A tryptophan, with its broad aromatic ring, sits in a loop of the target, a peptidase C39-like domain-containing protein from Aeromonas. The binder being designed against this protein is a nanobody of 113 residues.

Target sequence: MNIELIDGLGLDADGCLTNANGGAVHLRQGDLDGACGPYCVVMALLALNVLDSSSLPAMNRLDYRTRIGRLFREIERLHDPMVTQGTTIEQLEAMFAVYPNLATRTYADSPSAVLSQLSQALAGQHPVIVDVTSRKNDGLNHWTLAIGQSCQFIYLLDPAYELPVASCWNAVLSRRPQSNRYGYRYINPWINHDVEVNVMLEIFPR

Starting nanobody: DVQLVESGGGLVQPGGSLRLSCAASESIADVPFMAWYRQGPGEQRELVAVIFNGGSIKYADSVKGRFTISRDNAKNMVYLLMSNLRPEDTAVYYCNRDREEPWGQGTQVTVSS

Predicted structure:
Amino acid sequence: MNIELIDGLGLDADGCLTNANGGAVHLRQGDLDGACGPYCVVMALLALNVLDSSSLPAMNRLDYRTRIGRLFREIERLHDPMVTQGTTIEQLEAMFAVYPNLATRTYADSPSAVLSQLSQALAGQHPVIVDVTSRKNDGLNHWTLAIGQSCQFIYLLDPAYELPVASCWNAVLSRRPQSNRYGYRYINPWINHDVEVNVMLEIFPR
Amino acid sequence: DVQLVESGGGLVQPGGSLRLSCAASESIADVPFMAWYRQGPGEQRELVAVIFNGGSIKYADSVKGRFTISRDNAKNMVYLLMSNLRPEDTAVYYCNRDREEPWGQGTQVTVSS
Repeated sequence: MNIELIDGLGLDADGCLTNANGGAVHLRQGDLDGACGPYCVVMALLALNVLDSSSLPAMNRLDYRTRIGRLFREIERLHDPMVTQGTTIEQLEAMFAVYPNLATRTYADSPSAVLSQLSQALAGQHPVIVDVTSRKNDGLNHWTLAIGQSCQFIYLLDPAYELPVASCWNAVLSRRPQSNRYGYRYINPWINHDVEVNVMLEIFPR
Repeated sequence: DVQLVESGGGLVQPGGSLRLSCAASESIADVPFMAWYRQGPGEQRELVAVIFNGGSIKYADSVKGRFTISRDNAKNMVYLLMSNLRPEDTAVYYCNRDREEPWGQGTQVTVSS
């Protein structure tokens, strides 16, 4: 079974996951920040070829005449990396609003309905930021980026983990429900959690 | 249910080699990854090597350059070729997909002179 990635994503000769412009797409968040949401925003923009990773600005040199400069200011205004608890869906939408040629669609429903909508968005070549929440309330609770699918899995580019060389993804969401009808498995080599997937944000060109 | 059976362990001298095998009862072609883990006496189980569905491979730093993971999808087998073995590699070795319970019995590797 082939993995169906969003168009333009692939491995370069060095085994790096790149967009159509040859820029890296995966970003690894810092261990002490709750910035998974903003990292997913930037990774989604990279996946859509709106940004190139080589042109990401330093925070002390933002140019507000540019969209990337305004995005980073919006991130800073809404998010303190050292003390932030996380990012709301409304804050994620506000970050994308910096780019008027992009649209977002938020969908919140039962996990099975969200998974169905997620598959449709990926089939449409749209990256999706998705909430994954551990059902045990002491585990995983964060944003991750969906960039591909197969009949069995949703493939994720997760900012909390390294991306292995020669891999296009670092985690999966299994489509097979667990013993309860609302639980799905979030899986990478280090963890396997029963999660809910209750909200998604689809990003696409207008 | 997929059943995974590890074999190929044994007693070996430092610097020696072993090949571990993992036999799966069902196809492994479409699982997200296959991996080898190990657990030494009184230690937690640790990842040793992983081979992802797309073919990418990652090793623990302690085994890089000495161990090689591979898979044979036609035979539903995963292998761990271990060379230049050291006493600290002594452990029970387990294969697993997606870290699901139950784990198999594992195969004991003992490196001692």

That tryptophan is target W169. Numbering runs sequentially along each chain and follows no antibody scheme. All structures and outcomes here are a model's predictions, untested by experiment. Each candidate makes replacements in the parent, the best nanobody so far, in or beside its binding loops CDR1, CDR2 and CDR3. The starting nanobody has no reliable placement on the target, so its contacts are unknown.

## Candidate 1

What happens when F33V removes a ring from CDR1 and R99W trades a charge for a ring in CDR3?

Prediction: The pair is predicted to impair binding. No dependable pose emerges to explain why.

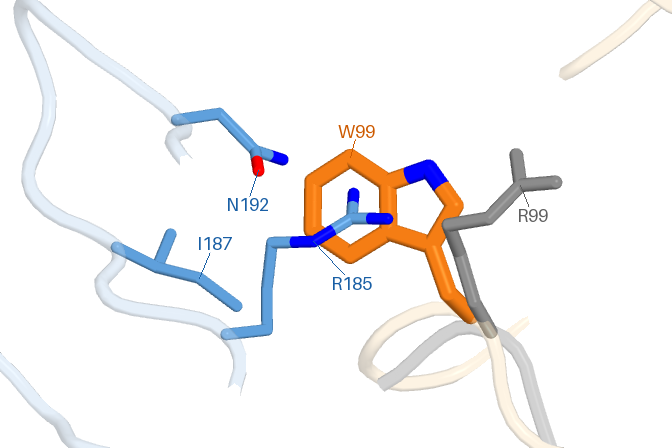
R99W near target R185, I187 and N192, with the parent overlaid on the new pose; the old side chain is gray, the new one orange and target residues blue. Only one of the repeated predictions is pictured each time, with dashes for its possible hydrogen bonds; the text follows the consensus of the predictions, so the two can differ.

## Candidate 2

How does the nanobody fare with D30Y and F33I in CDR1, plus S56D and K58R in CDR2?

Prediction: It underperforms in silico. A negative charge has moved between loops, but the placement stays uncertain.

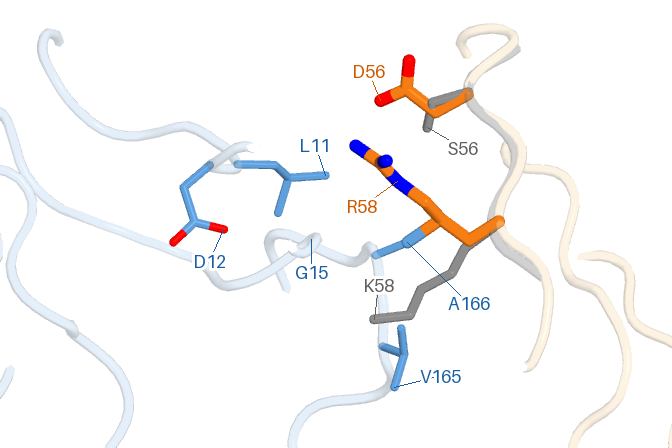
S56D and K58R, parent overlaid, near target L11, D12, V165 and A166.

## Candidate 3

What if two phenylalanines become polar amides, through F33Q in CDR1 and F52N in CDR2?

Prediction: This candidate comes out behind. Losing hydrophobic surface may matter, though there are no trustworthy contacts to check.

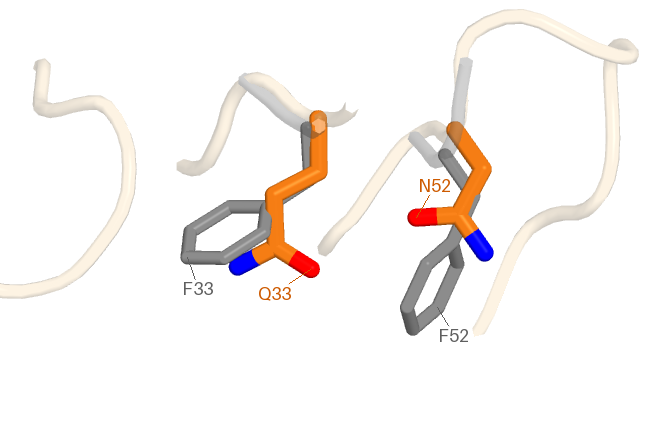
F52N and F33Q, parent overlaid, with no target residue close enough to draw.

## Candidate 4

What follows in CDR2 when V50T adds a hydroxyl and F52G removes a side chain?

Prediction: Binding is predicted to diminish. Glycine may loosen the loop, but without a settled pose this is conjecture.

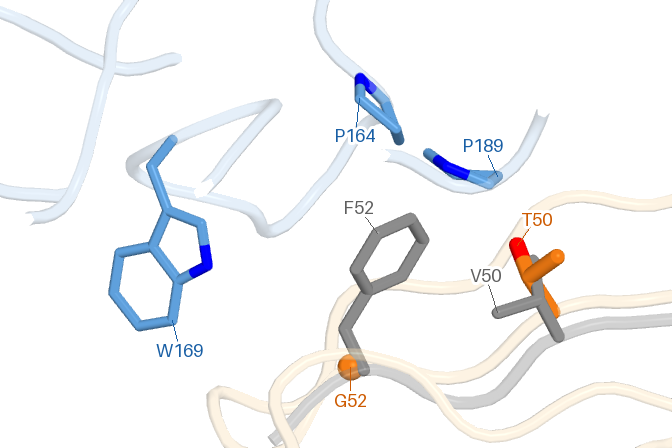
F52G and V50T beside target P164, W169 and P189.

## Candidate 5

What comes of F33L, which keeps position 33 hydrophobic, together with E100T, which removes a CDR3 charge?

Prediction: The parent outperforms this candidate in silico. Neither docks convincingly, leaving the cause open.

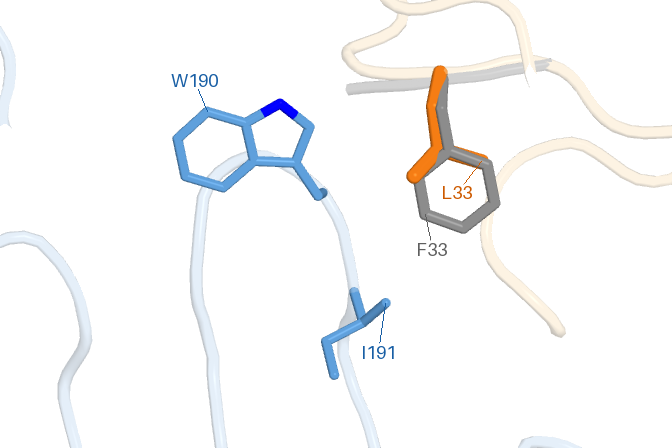
F33L, parent overlaid, near target W190 and I191.

## Candidate 6

How does adding bulk to CDR2 with S56W combine with trimming CDR3 through E100S?

Prediction: These replacements are predicted to impair binding, again without a reliable pose. The starting nanobody remains the parent.

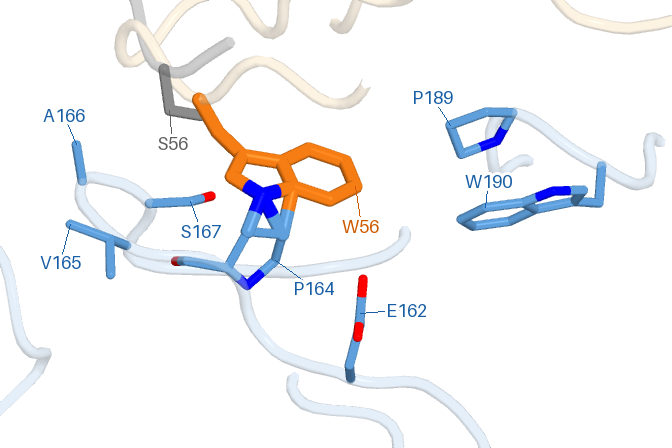
S56W among target E162, P164, A166, S167 and W190.

## Candidate 7

What if P32R and F33D put opposite charges side by side in CDR1?

Prediction: The design comes out behind. No credible contacts show whether the new charges or the lost rings are responsible.

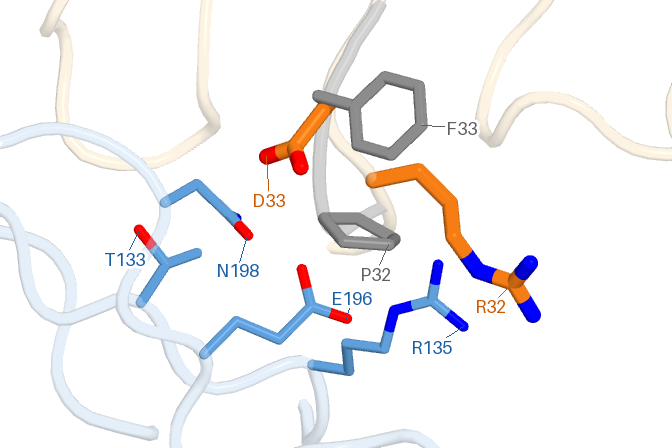
P32R and F33D, parent overlaid, near target T133, R135, E196 and N198.

## Candidate 8

What happens when N53L in CDR2 and R99M in CDR3 exchange an amide and a positive charge for hydrophobic side chains?

Prediction: The pair is predicted to improve binding, and both replacements carry forward. A well-defined pose appears, with L53 against target M1 and I3, and M99 against target W190. These nonpolar partners plausibly suit the new side chains, which are easier to bury than the old ones, though neither replacement can be credited alone.

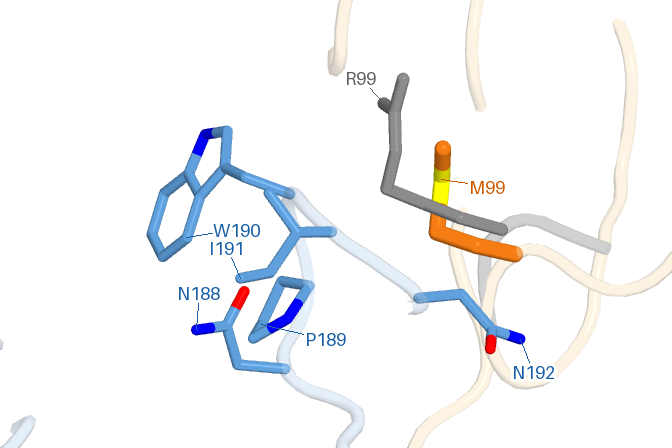
R99M beside target N188, P189, W190, I191 and N192.

## Candidate 9

In the parent, P32 rests on target F153, W169 and V172, and F52 on target P164, W169 and P189. D98 touches target I187 and makes a backbone hydrogen bond to N192, while E100 has no steady partner. What do P32W, F52Y, D98N and E100Y do together?

Prediction: They are predicted to boost binding greatly, and all four are kept. The pose shifts. W32 spreads over target W169 through V172, I187 and N188, Y52 lies on the two prolines, and Y100 reaches target F153 and I187. N98 only grazes I187, F33 leaves it, and S56 leaves target A166 and S167. Removing two acids near a hydrophobic patch while adding aromatic surface may explain the gain, but the contributions cannot be separated.

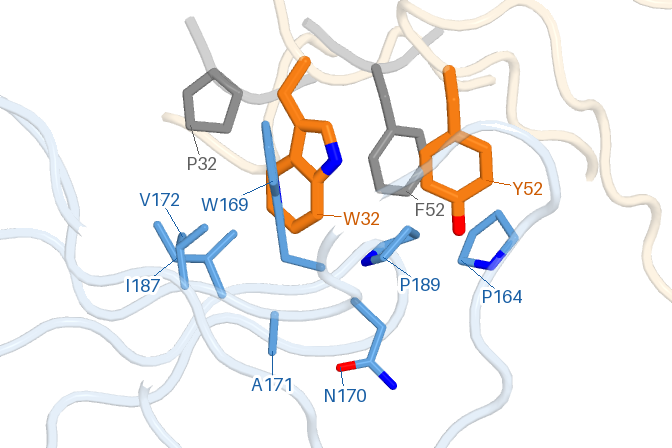
P32W and F52Y with target P164, W169, V172, I187 and P189.

## Candidate 10

V50 sits against target P189, and Y100 against target F153 and I187. What is the effect of shrinking both, with V50G and Y100L?

Prediction: The candidate comes out far behind and no longer docks reliably. Either replacement could leave a gap in the hydrophobic packing.

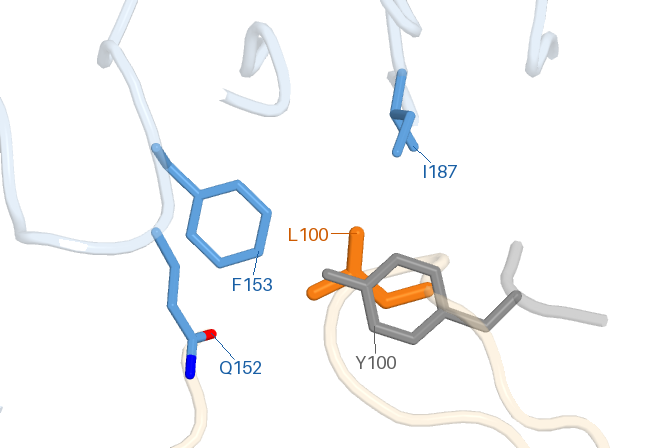
Y100L near target Q152, F153 and I187.

## Candidate 11

M99 lies along target P189, I191 and N192, with a backbone hydrogen bond to N192, and V50 also meets P189. What if V50F enlarges one side chain while M99T shortens the other?

Prediction: Binding is predicted to diminish sharply, and the pose becomes uncertain. Phenylalanine may crowd the proline, or branched threonine may lack methionine's reach.

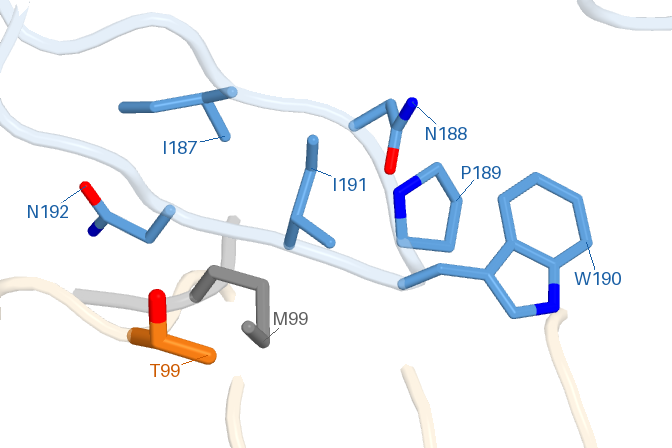
M99T, overlaid on the parent's pose, beside target I187 through N192.

## Candidate 12

F33 covers target N188 and P189, S56 brushes target P164 and V165, and K58 forms a salt bridge with target E162 while touching W190. What follows from F33Y, S56M and K58L, along with M99T beside target I191?

Prediction: This set underperforms heavily in silico, with no dependable placement. Leucine cannot keep the salt bridge, one possible cause among four changes.

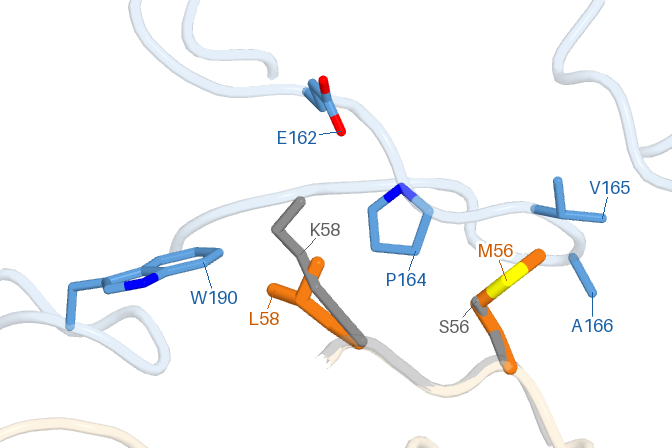
S56M and K58L, overlaid on the parent's pose, near target E162, P164, V165 and W190.

## Candidate 13

Y52 spans target P164 and P189, with S56 at the edge of that patch. How do Y52D and S56L fare?

Prediction: They are predicted to impair binding severely. The nanobody adopts a different pose, where D52 hydrogen-bonds to target S167 and L56 meets target S167, C168 and W169. These contacts probably cannot compensate for losing an aromatic face against two proline rings.

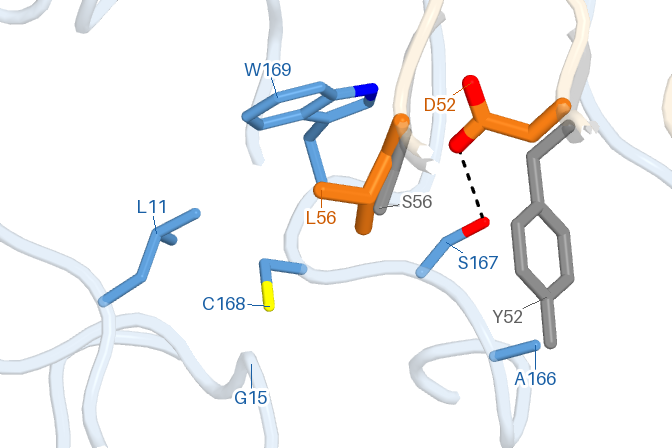
S56L and Y52D, parent overlaid, near target S167, C168 and W169.

## Candidate 14

D30 only skims target M1, whereas F33 presses on target N188 and P189. What do D30Q and F33I change?

Prediction: The design falls far behind and loses its defined pose. Since D30 touches so little, the missing flat ring at 33 is the likelier cause, although it is not tested alone.

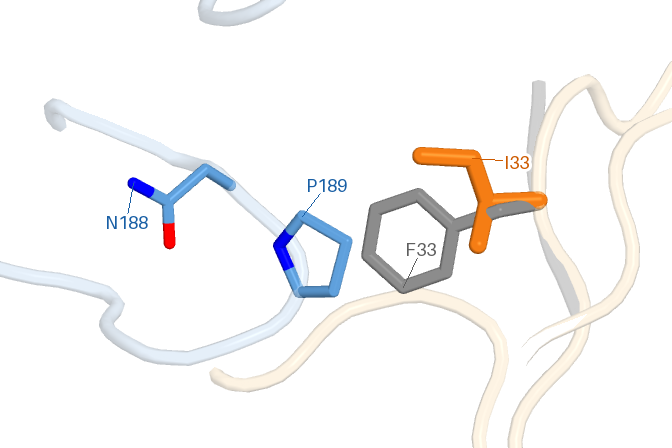
F33I, overlaid on the parent's pose, beside target N188 and P189.

## Candidate 15

W32 covers the patch around target V172, S56 lies near target P164, M99 runs along target P189, I191 and N192, and Y100 meets target F153 and I187. What results from W32L, S56Y, M99G and Y100D?

Prediction: The candidate underperforms by a wide margin in silico. L32 contacts target F153, W169, V172 and I187, and Y56 rests on target P164 and V165. D100 gains a salt bridge to target R185 and a hydrogen bond to N192, while G99 keeps only the backbone hydrogen bond. The new polar contacts may not repay the packing lost at 99 and 100.

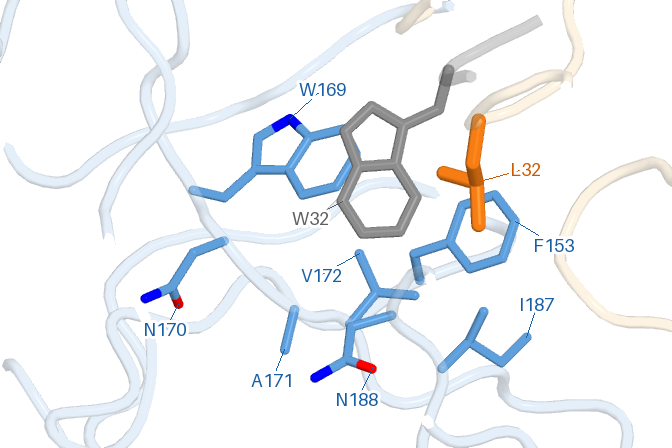
W32L among target F153, W169, V172 and I187.

## Candidate 16

W32 touches target W169 through V172, I187 and N188, while S56 hardly reaches target P164 and V165. What if both become alanine, through W32A and S56A?

Prediction: This candidate comes out ahead and becomes the parent. In a shifted pose, A32 fits against target F153 and V172, and A56 against target A166 and S167. F33 and Y52 both gain target W169, and F33 regains I187, although M99 loses its backbone hydrogen bond. Small side chains may let the neighboring rings settle closer, suggesting that tryptophan at 32 is dispensable.

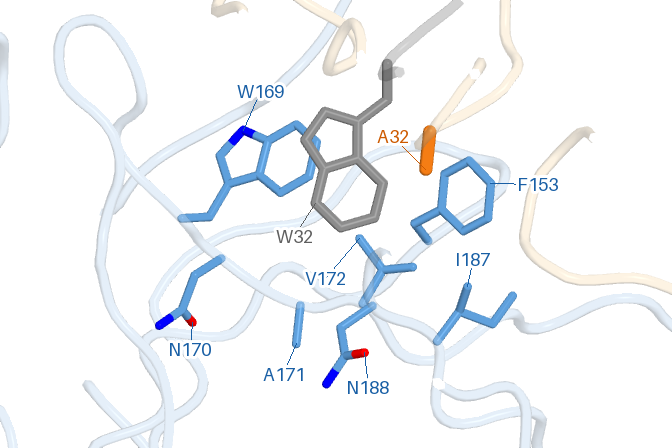
W32A among target F153, W169, V172 and I187.

## Candidate 17

Y52 now touches target P164, W169 and P189, and A56 target A166 and S167. M99 lines target P189 through N192, and Y100 meets target I187 and N192. What happens with Y52F, A56Y, M99L and Y100D?

Prediction: Binding is predicted to diminish greatly, and no reliable pose remains. Phenylalanine at 52 permits docking in candidate 8, so suspicion falls more on bulk at 56, branching at 99 or charge at 100.

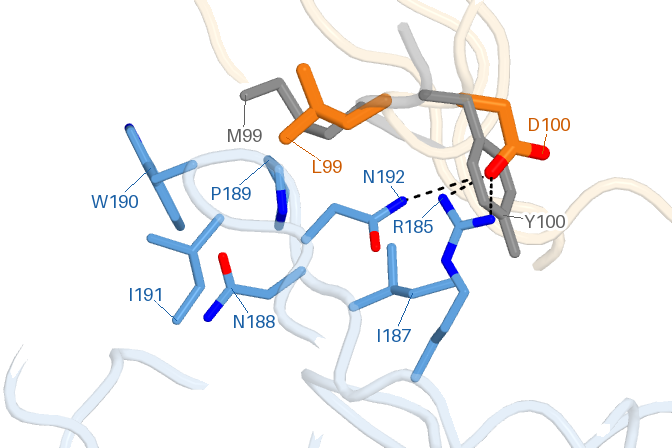
M99L and Y100D near target R185, I187, P189, W190 and N192.

## What this target wants

The best design is candidate 16, which far outperforms the start in silico and carries P32A, F52Y, N53L, S56A, D98N, R99M and E100Y.

Final nanobody: DVQLVESGGGLVQPGGSLRLSCAASESIADVAFMAWYRQGPGEQRELVAVIYLGGAIKYADSVKGRFTISRDNAKNMVYLLMSNLRPEDTAVYYCNRNMYEPWGQGTQVTVSS

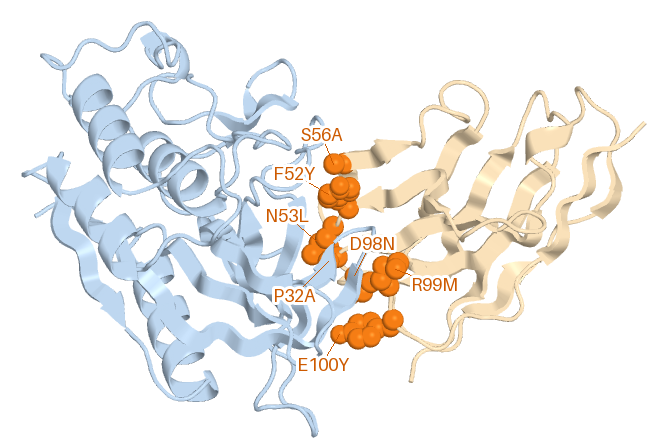
The final complex, with the target pale blue, the binder pale orange and side chains that differ from the start as orange spheres.

The predictions favor close hydrophobic packing around target W169 and the stretch from I187 to N192. Aromatic rings at binder positions 33 and 52 each touch both W169 and P189, supported by L53 on the tryptophan and V50 on the proline. In CDR3, they favor uncharged residues: N98 with a backbone hydrogen bond to target N192, flexible M99 along target P189 through N192, and Y100 on target I187. Alanines suit binder positions 32 and 56 when introduced together.

Polar contacts border this core. Binder K58 pairs with target E162, and D30 hydrogen-bonds to target Q152. From the framework, Y37 hydrogen-bonds to the backbone of target P189, while L47 adds packing against target W190.

The predictions disfavor removing the rings at 33, 52 or 100, resizing V50, shortening M99, adding bulk at 56 or losing the charge at 58. Because every candidate combines replacements, each of these preferences is an inference.